# Side-chain swaps in a minibinder against a bacterial peptidase C-terminal domain protein

The target is the peptidase C-terminal archaeal/bacterial domain-containing protein from Sandaracinus amylolyticus.

Target sequence: MMKIRSVVMALGCVGLAACSGGSDSASAAVTLSGPGFAATTLRGTAGGPQAGSALGGDCIGQFPTSAQHTVTVGAAIPMLRVLVNGGPEADTTLAVRRPDGTVVCNDDSGDPGNSLNPIVEIANAAPGQYQVYVGGYSTGDTWASYTLGFSEQAGQYPSQVVAAP

Starting binder sequence: DFDKLSEKNKEIFLSFEERLERLASISYGLAERFYFANHQKYKKLGNIKLVVVMKDKFREVRRRALQ

This is the structural model for those sequences.
Amino acid sequence: MMKIRSVVMALGCVGLAACSGGSDSASAAVTLSGPGFAATTLRGTAGGPQAGSALGGDCIGQFPTSAQHTVTVGAAIPMLRVLVNGGPEADTTLAVRRPDGTVVCNDDSGDPGNSLNPIVEIANAAPGQYQVYVGGYSTGDTWASYTLGFSEQAGQYPSQVVAAP
Amino acid sequence: DFDKLSEKNKEIFLSFEERLERLASISYGLAERFYFANHQKYKKLGNIKLVVVMKDKFREVRRRALQ
């Protein structure tokens, strides 16, 4: 007898849960537990109609109007590096909004393999939610696919960020 | 856009451009490191207009090197 469960299942709650689930934003989210966090990557498409100046930092390029990724930091990280591998041909640019609303931007990393791909470094990254925007340097509505990576290692470059199968 | 730079920034850019081209004639890697050092410097100073003009010139140098 599951009469209580059957009555709950017959209400609209199942339909509401199904209606609210299944979004690309859920697949676009990641949690970094704190120092020593497990390696992880995300994918996306760079660029959009929003000028980087609208993000509130000294950001260069054209960005989507909403962040492609939300990153939750569970415990403070002494040095958090956010890296974009857009490949050797793409001129990608990166903006990260911190939990306090301030934005850090970078458009070039100096990576010998992908010099026009960015790294954002956040010293003493506080716990909370970070919004990641990946843009393109040139005016345009679409850009190459990218892989977004996270590191605590100063020697890691965008060209070393590879999507996990 | 070079023409919209202040006179001080025009002088800085022209010096950068001359040095960048000289280094590029030796090796792309030297030009790339020189570009990146200047990019970091002027980004830290908040001189975004100069950064963009320098980046546009470096992109031209890079395109030639990759042909």

All structures and outcomes here come from computational predictions judged at the binding interface, not from measurements.

1. What does phenylalanine do in place of the binder's Arg59? In the starting design, our first parent, this helix 3 arginine forms a salt bridge with the target's Asp91, rests against its Tyr137 and hydrogen-bonds to its Ser138. The swap is a large predicted loss. The mutant cannot be placed reliably on the target, probably because an aromatic ring supplies neither the charge nor the hydrogen bonds of arginine.

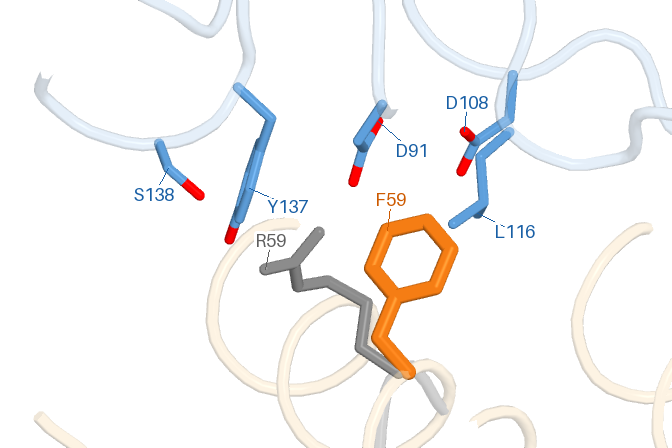
Phenylalanine (orange) in place of Arg59 (gray), laid onto the parent's pose, with target residues Asp91, Asp108, Leu116, Tyr137 and Ser138 in blue. The close-ups each come from a single predicted structure, whose polar contacts are dashed; the text goes by what most predictions agree on, which may be fewer bonds.

2. How does glutamine fare in place of Arg59, the same partner of the target's Asp91, Tyr137 and Ser138? Predicted affinity falls sharply, and the parent stays. No dependable binding arrangement emerges. Glutamine can donate hydrogen bonds but is shorter and neutral, which suggests that polarity alone is not enough here.

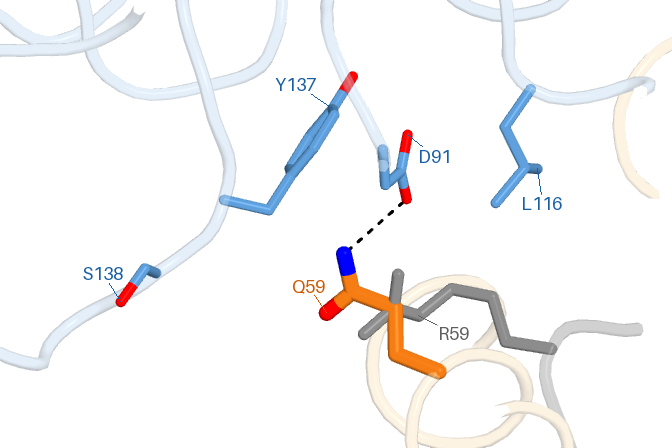
Glutamine in place of Arg59, with target residues Asp91, Leu116, Tyr137 and Ser138.

3. What happens with leucine in place of Asp56? This helix 3 aspartate hydrogen-bonds to the target's Tyr137. The swap is computed to be strongly unfavorable and is dropped. The binder's position becomes uncertain, plausibly because leucine's side chain has no oxygen to accept a hydrogen bond from the tyrosine.

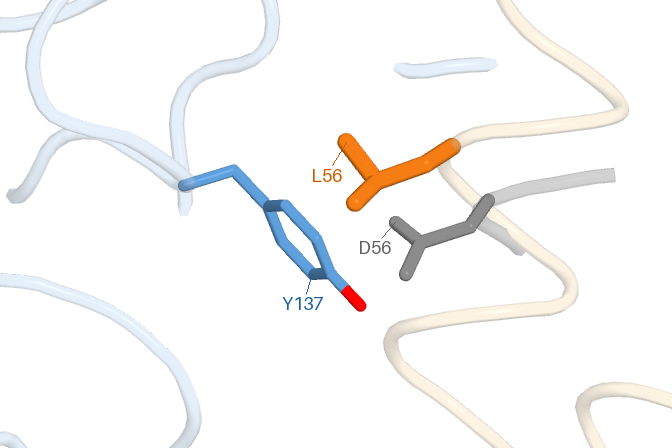
Leucine in place of Asp56, with the target's Tyr137.

4. What comes of pairing methionine in place of Arg59 with lysine in place of Arg62? Arg59 engages the target's Asp91, Tyr137 and Ser138, while Arg62, a helical turn away, hydrogen-bonds to the backbone of target Pro88 and leans on target Leu116. Predicted binding is greatly reduced, so both arginines stay. The mutant yields no trustworthy complex. Methionine gives up a salt bridge and lysine offers fewer ways to hydrogen-bond, but their shares of the loss cannot be separated.

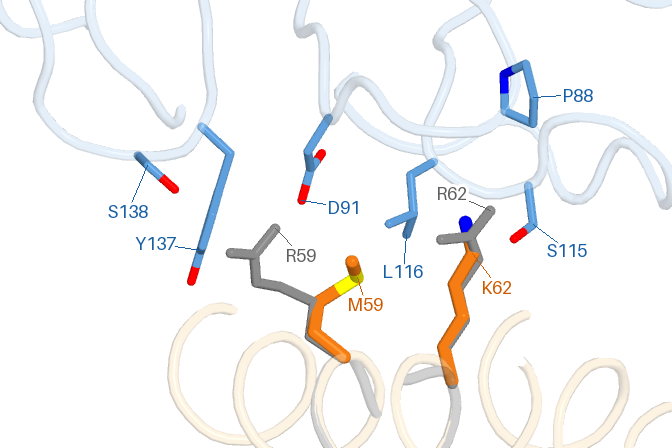
Methionine in place of Arg59 and lysine in place of Arg62, laid onto the parent's pose, with target residues Pro88, Asp91, Ser115, Leu116, Tyr137 and Ser138.

5. What is the effect of leucine in place of Ile48? This helix 3 isoleucine lies against the target's loop residues Asp58 and Ile60. Predicted binding is essentially unchanged, and the parent is kept. Leucine still touches Asp58 but no longer Ile60, so the position seems to tolerate a differently branched hydrophobic side chain of the same size.

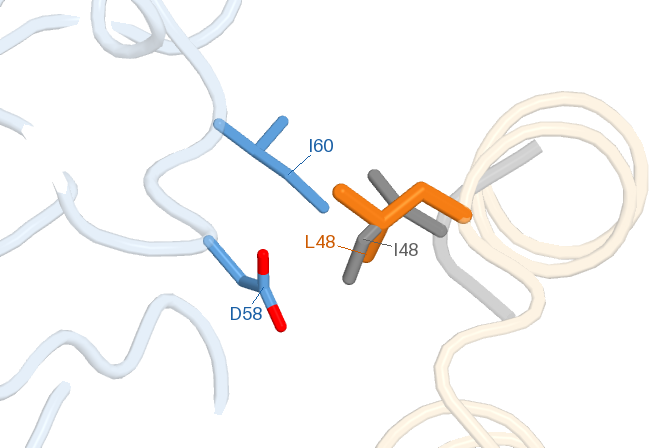
Leucine in place of Ile48, with target residues Asp58 and Ile60.

6. How does the binder respond to asparagine in place of Tyr35? From helix 2, the tyrosine both presses against the target's Asp108 and hydrogen-bonds to it. The swap is predicted to be very harmful and is set aside. No reliable docking is found. Asparagine is probably too short to reproduce the hydrogen bond, and it lacks the ring's broad surface.

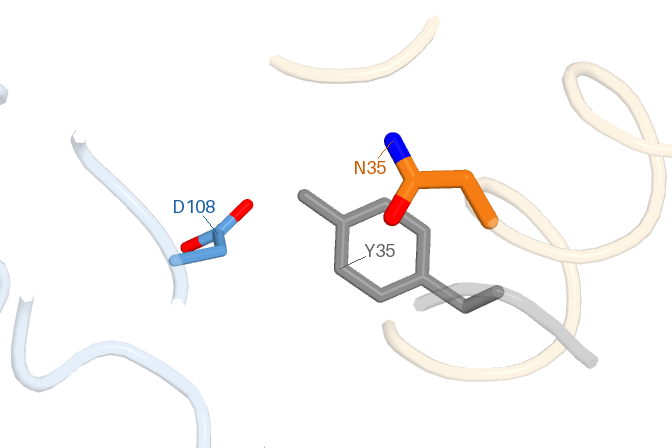
Asparagine in place of Tyr35, with the target's Asp108.

7. What about valine in place of Arg62? The arginine reaches the backbone of the target's Pro88 and lies alongside its Leu116. The result is a large predicted loss, and the parent stands. Where the mutant sits is unclear. Valine might suit a leucine neighbor, but its short, nonpolar side chain cannot hydrogen-bond to the target's backbone, a likely source of the loss.

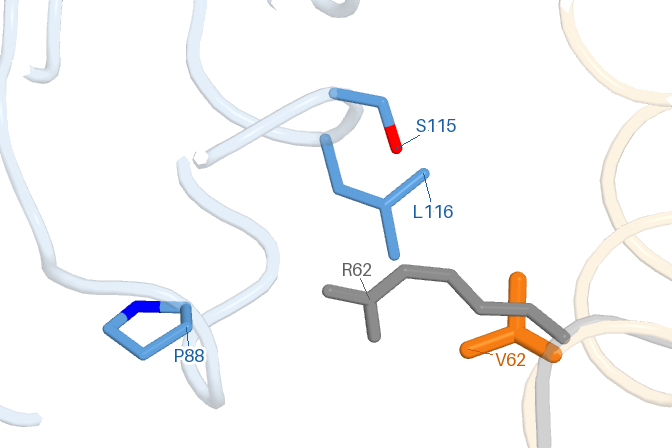
Valine in place of Arg62, laid onto the parent's pose, with target residues Pro88, Ser115 and Leu116.

8. What follows from glycine in place of Lys55? This helix 3 lysine forms salt bridges with the target's Asp91, Asp107 and Asp108 and touches its Tyr137. Predicted affinity falls steeply, so lysine stays. The prediction settles on no clear complex. The swap presumably leaves the acidic cluster without its central countercharge, and glycine may also loosen the helix.

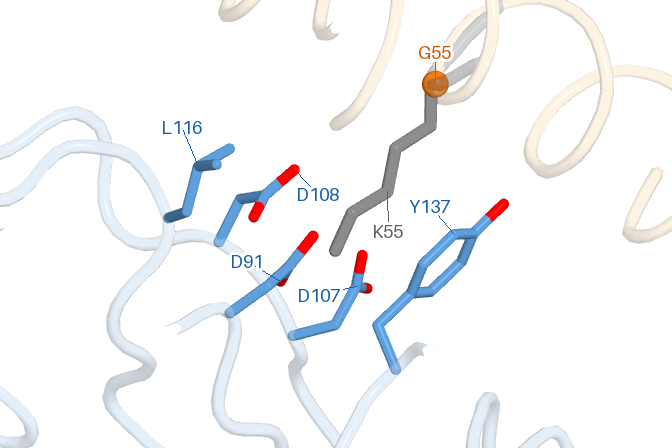
Glycine in place of Lys55, laid onto the parent's pose, with target residues Asp91, Asp107, Asp108, Leu116 and Tyr137.

9. What does glutamine do in place of Glu32? This helix 2 glutamate sits against the target's Ser115 and hydrogen-bonds to it. Predicted binding is improved, and the mutant becomes the parent. Gln32 still touches Ser115 but loses the hydrogen bond, so its own contacts do not explain the gain. One plausible reason is that shedding a negative charge eases repulsion from this aspartate-rich face of the target.

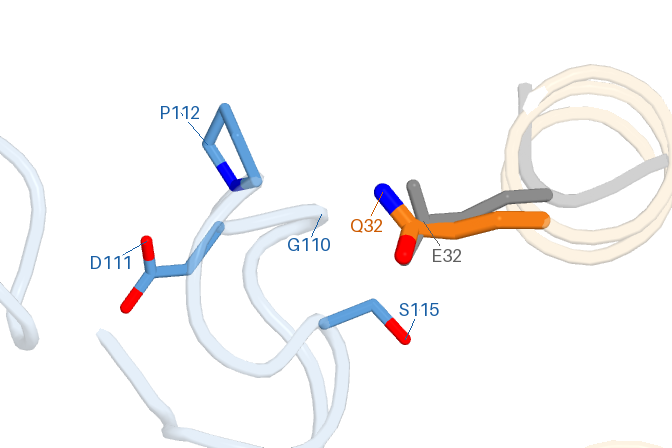
Glutamine in place of Glu32, with target residues Gly110, Asp111, Pro112 and Ser115.

10. How does glutamate fare in place of Arg62? In the new parent, the arginine hydrogen-bonds to the target's Asn114 and to the backbone of its Pro88 and Glu89, while resting against its Glu89 and Leu116. The swap is computed to be highly unfavorable and is discarded. The mutant has no well-defined placement. Like valine, glutamate cannot donate arginine's hydrogen bonds, and its charge may also repel Glu89.

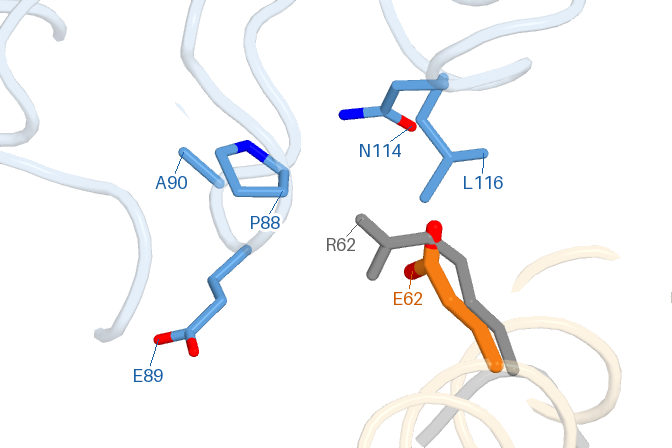
Glutamate in place of Arg62, with target residues Pro88, Glu89, Ala90, Asn114 and Leu116.

11. What happens with valine in place of Ile48 and tyrosine in place of Arg59? Ile48 touches the target's Asp58 and Ile60. Arg59 now forms salt bridges with target Asp91 and Asp141, alongside its contacts with Tyr137 and Ser138. Together the swaps bring a large predicted loss, and neither is kept. The modelled complex is too uncertain to read. Losing Arg59 is the likelier cause, given the earlier single swaps there, though valine may contribute.

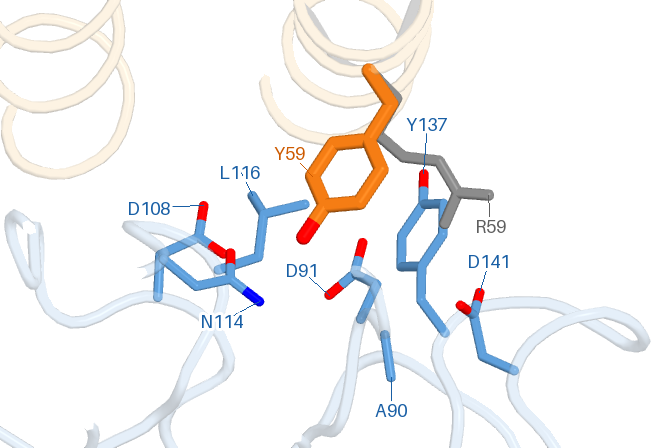
Tyrosine in place of Arg59, laid onto the parent's pose, with target residues Ala90, Asp91, Asp108, Asn114, Leu116, Tyr137 and Asp141.

12. What is the effect of lysine in place of Val52? This helix 3 valine nestles against the target's Ile60, and its backbone hydrogen-bonds to the target's Tyr137. Predicted binding is greatly reduced, and valine stays. Lys52 keeps the backbone bond but loses Ile60. Elsewhere, the binder's Ile48 parts from target Asp58 and Ile60, and its Arg59 loses the bond to target Ser138. A long, charged side chain seems to disrupt this small hydrophobic patch, even on an acidic target.

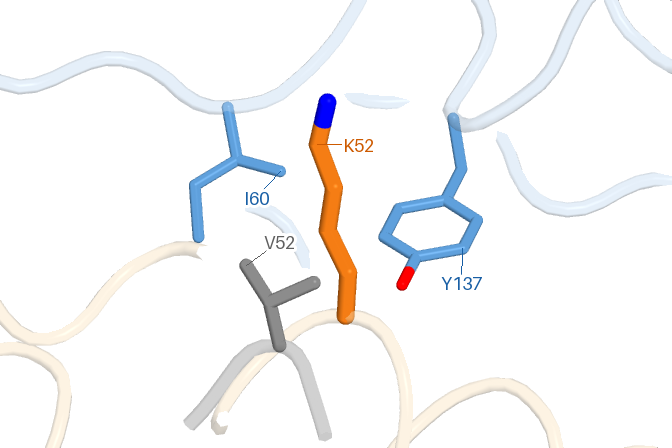
Lysine in place of Val52, with target residues Ile60 and Tyr137.

13. What comes of tryptophan in place of Tyr35 together with valine in place of Leu66? Tyr35 touches and hydrogen-bonds to the target's Asp108, whereas Leu66, at the end of helix 3, makes no lasting target contact. The pair is predicted to be harmful and is not carried forward. Trp35 lies against Asp108 without the hydrogen bond, and Val66 remains unengaged. The binder's His39 gains a contact with target Asp107, while its Arg59 loses the bond to target Ser138. The missing tyrosine hydroxyl could account for the loss, but neither swap is tested alone.

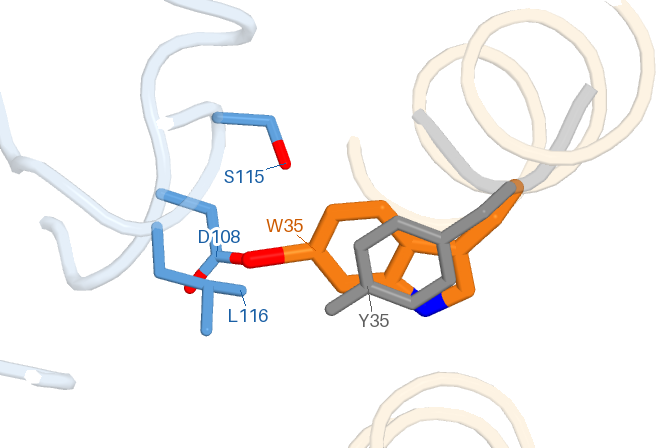
Tryptophan in place of Tyr35, with target residues Asp108, Ser115 and Leu116.

14. How does the binder respond to methionine in place of Gln32 and arginine in place of Val52? Gln32 touches the target's Ser115, and Val52 meets target Ile60 while bonding through its backbone to target Tyr137. Predicted affinity falls a long way, leaving the parent in place. No credible bound arrangement appears. Arginine may disturb the Ile60 patch as lysine seems to, although a cost from methionine cannot be excluded.

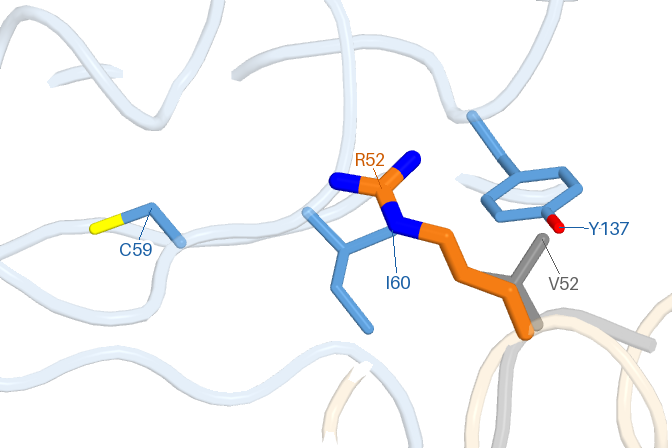
Arginine in place of Val52, with target residues Cys59, Ile60 and Tyr137.

15. What about tyrosine in place of Lys55? The lysine pairs with the target's Asp91, Asp107 and Asp108 and runs beside its Tyr137. This swap is predicted to be severely harmful and is dropped. The binder cannot be positioned with any certainty. A bulky, neutral ring is probably a poor substitute for a positive charge among clustered carboxylates.

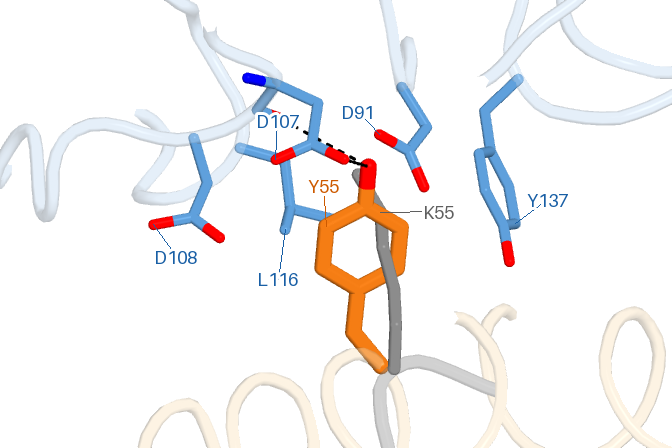
Tyrosine in place of Lys55, with target residues Asp91, Asp107, Asp108, Leu116 and Tyr137.

16. What follows from aspartate in place of Glu7 and isoleucine in place of Met54? Neither Glu7, in helix 1, nor Met54, in helix 3, touches the target consistently. The pair brings a predicted gain, and this mutant becomes the parent. The new residues make no lasting target contact either, and the binder's Arg59 loses its bond to target Ser138, so the contacts do not explain the result. Either swap might subtly adjust the helical bundle, but neither can be credited alone.

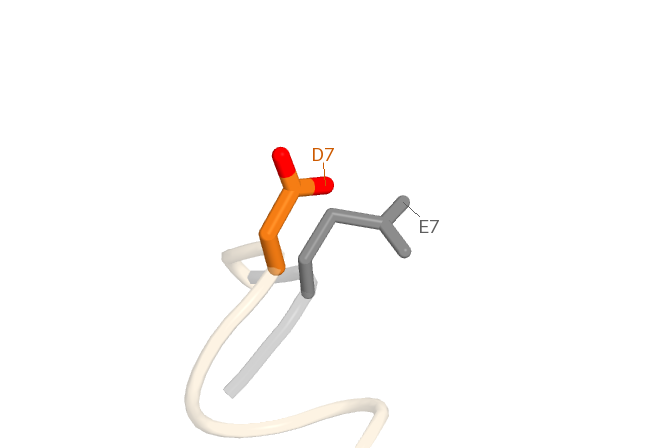
Aspartate in place of Glu7, with no target residue close enough to be drawn.

17. What does glutamate do in place of Lys55? In this parent, the lysine still bridges the target's Asp91, Asp107 and Asp108 and contacts its Tyr137. The swap is computed to be strongly unfavorable, and the parent is retained. No convincing complex forms in the prediction. As with glycine and tyrosine, the positive charge is gone, and glutamate likely adds repulsion from the aspartates.

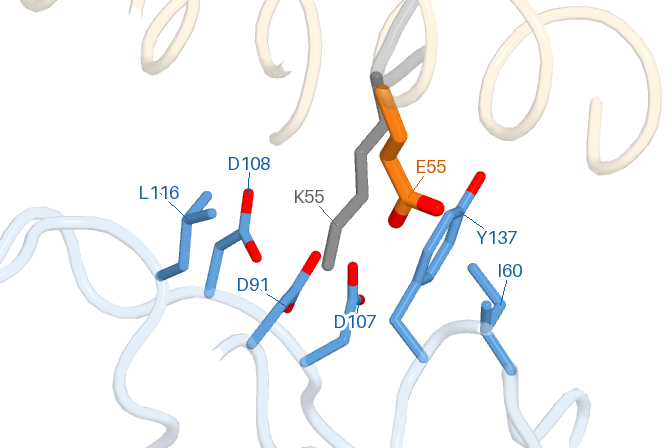
Glutamate in place of Lys55, laid onto the parent's pose, with target residues Ile60, Asp91, Asp107, Asp108, Leu116 and Tyr137.

The best design overall is mutant 16, which carries aspartate in place of Glu7, glutamine in place of Glu32 and isoleucine in place of Met54. Its predicted binding is greatly improved over the starting design, and its interface is modelled with confidence.

Final binder sequence: DFDKLSDKNKEIFLSFEERLERLASISYGLAQRFYFANHQKYKKLGNIKLVVVIKDKFREVRRRALQ

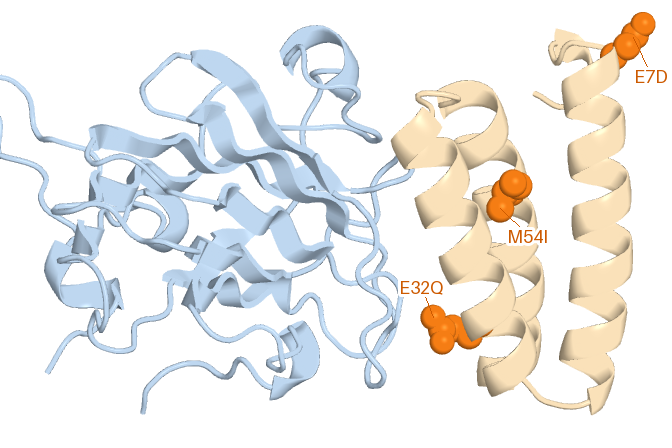
The whole final complex, with the target in pale blue, the binder in pale orange and the side chains that differ from the start as orange spheres.

So what does this target want from a binder? Above all, the predictions favor precisely placed positive side chains on helix 3: lysine at 55 for the target's Asp91, Asp107 and Asp108, arginine at 59 for its Asp91, and arginine at 62 for its Asn114 and the backbone of its Pro88 and Glu89. Every mutant that replaces one of these shows a large predicted loss, although the bond from Arg59 to target Ser138 appears dispensable.

Around that core, the predictions favor hydrogen-bonding partners of suitable reach, with binder Tyr35 meeting target Asp108 and binder Asp56 meeting target Tyr137. Near the target's Ile60 they favor modest hydrophobic side chains, isoleucine or leucine at binder position 48 and valine at 52. Beside the target's Ser115 they prefer neutral glutamine to glutamate at binder position 32. The binder's Phe36, His39, Lys43 and Phe58 also line the interface, but no swap tests them.

The changes to avoid, by these predictions, are removing or reversing the core positive charges, giving up the hydrogen bonds of binder Tyr35 or Asp56, and putting a long, positive side chain at position 52, where this otherwise acidic site presents a hydrophobic surface.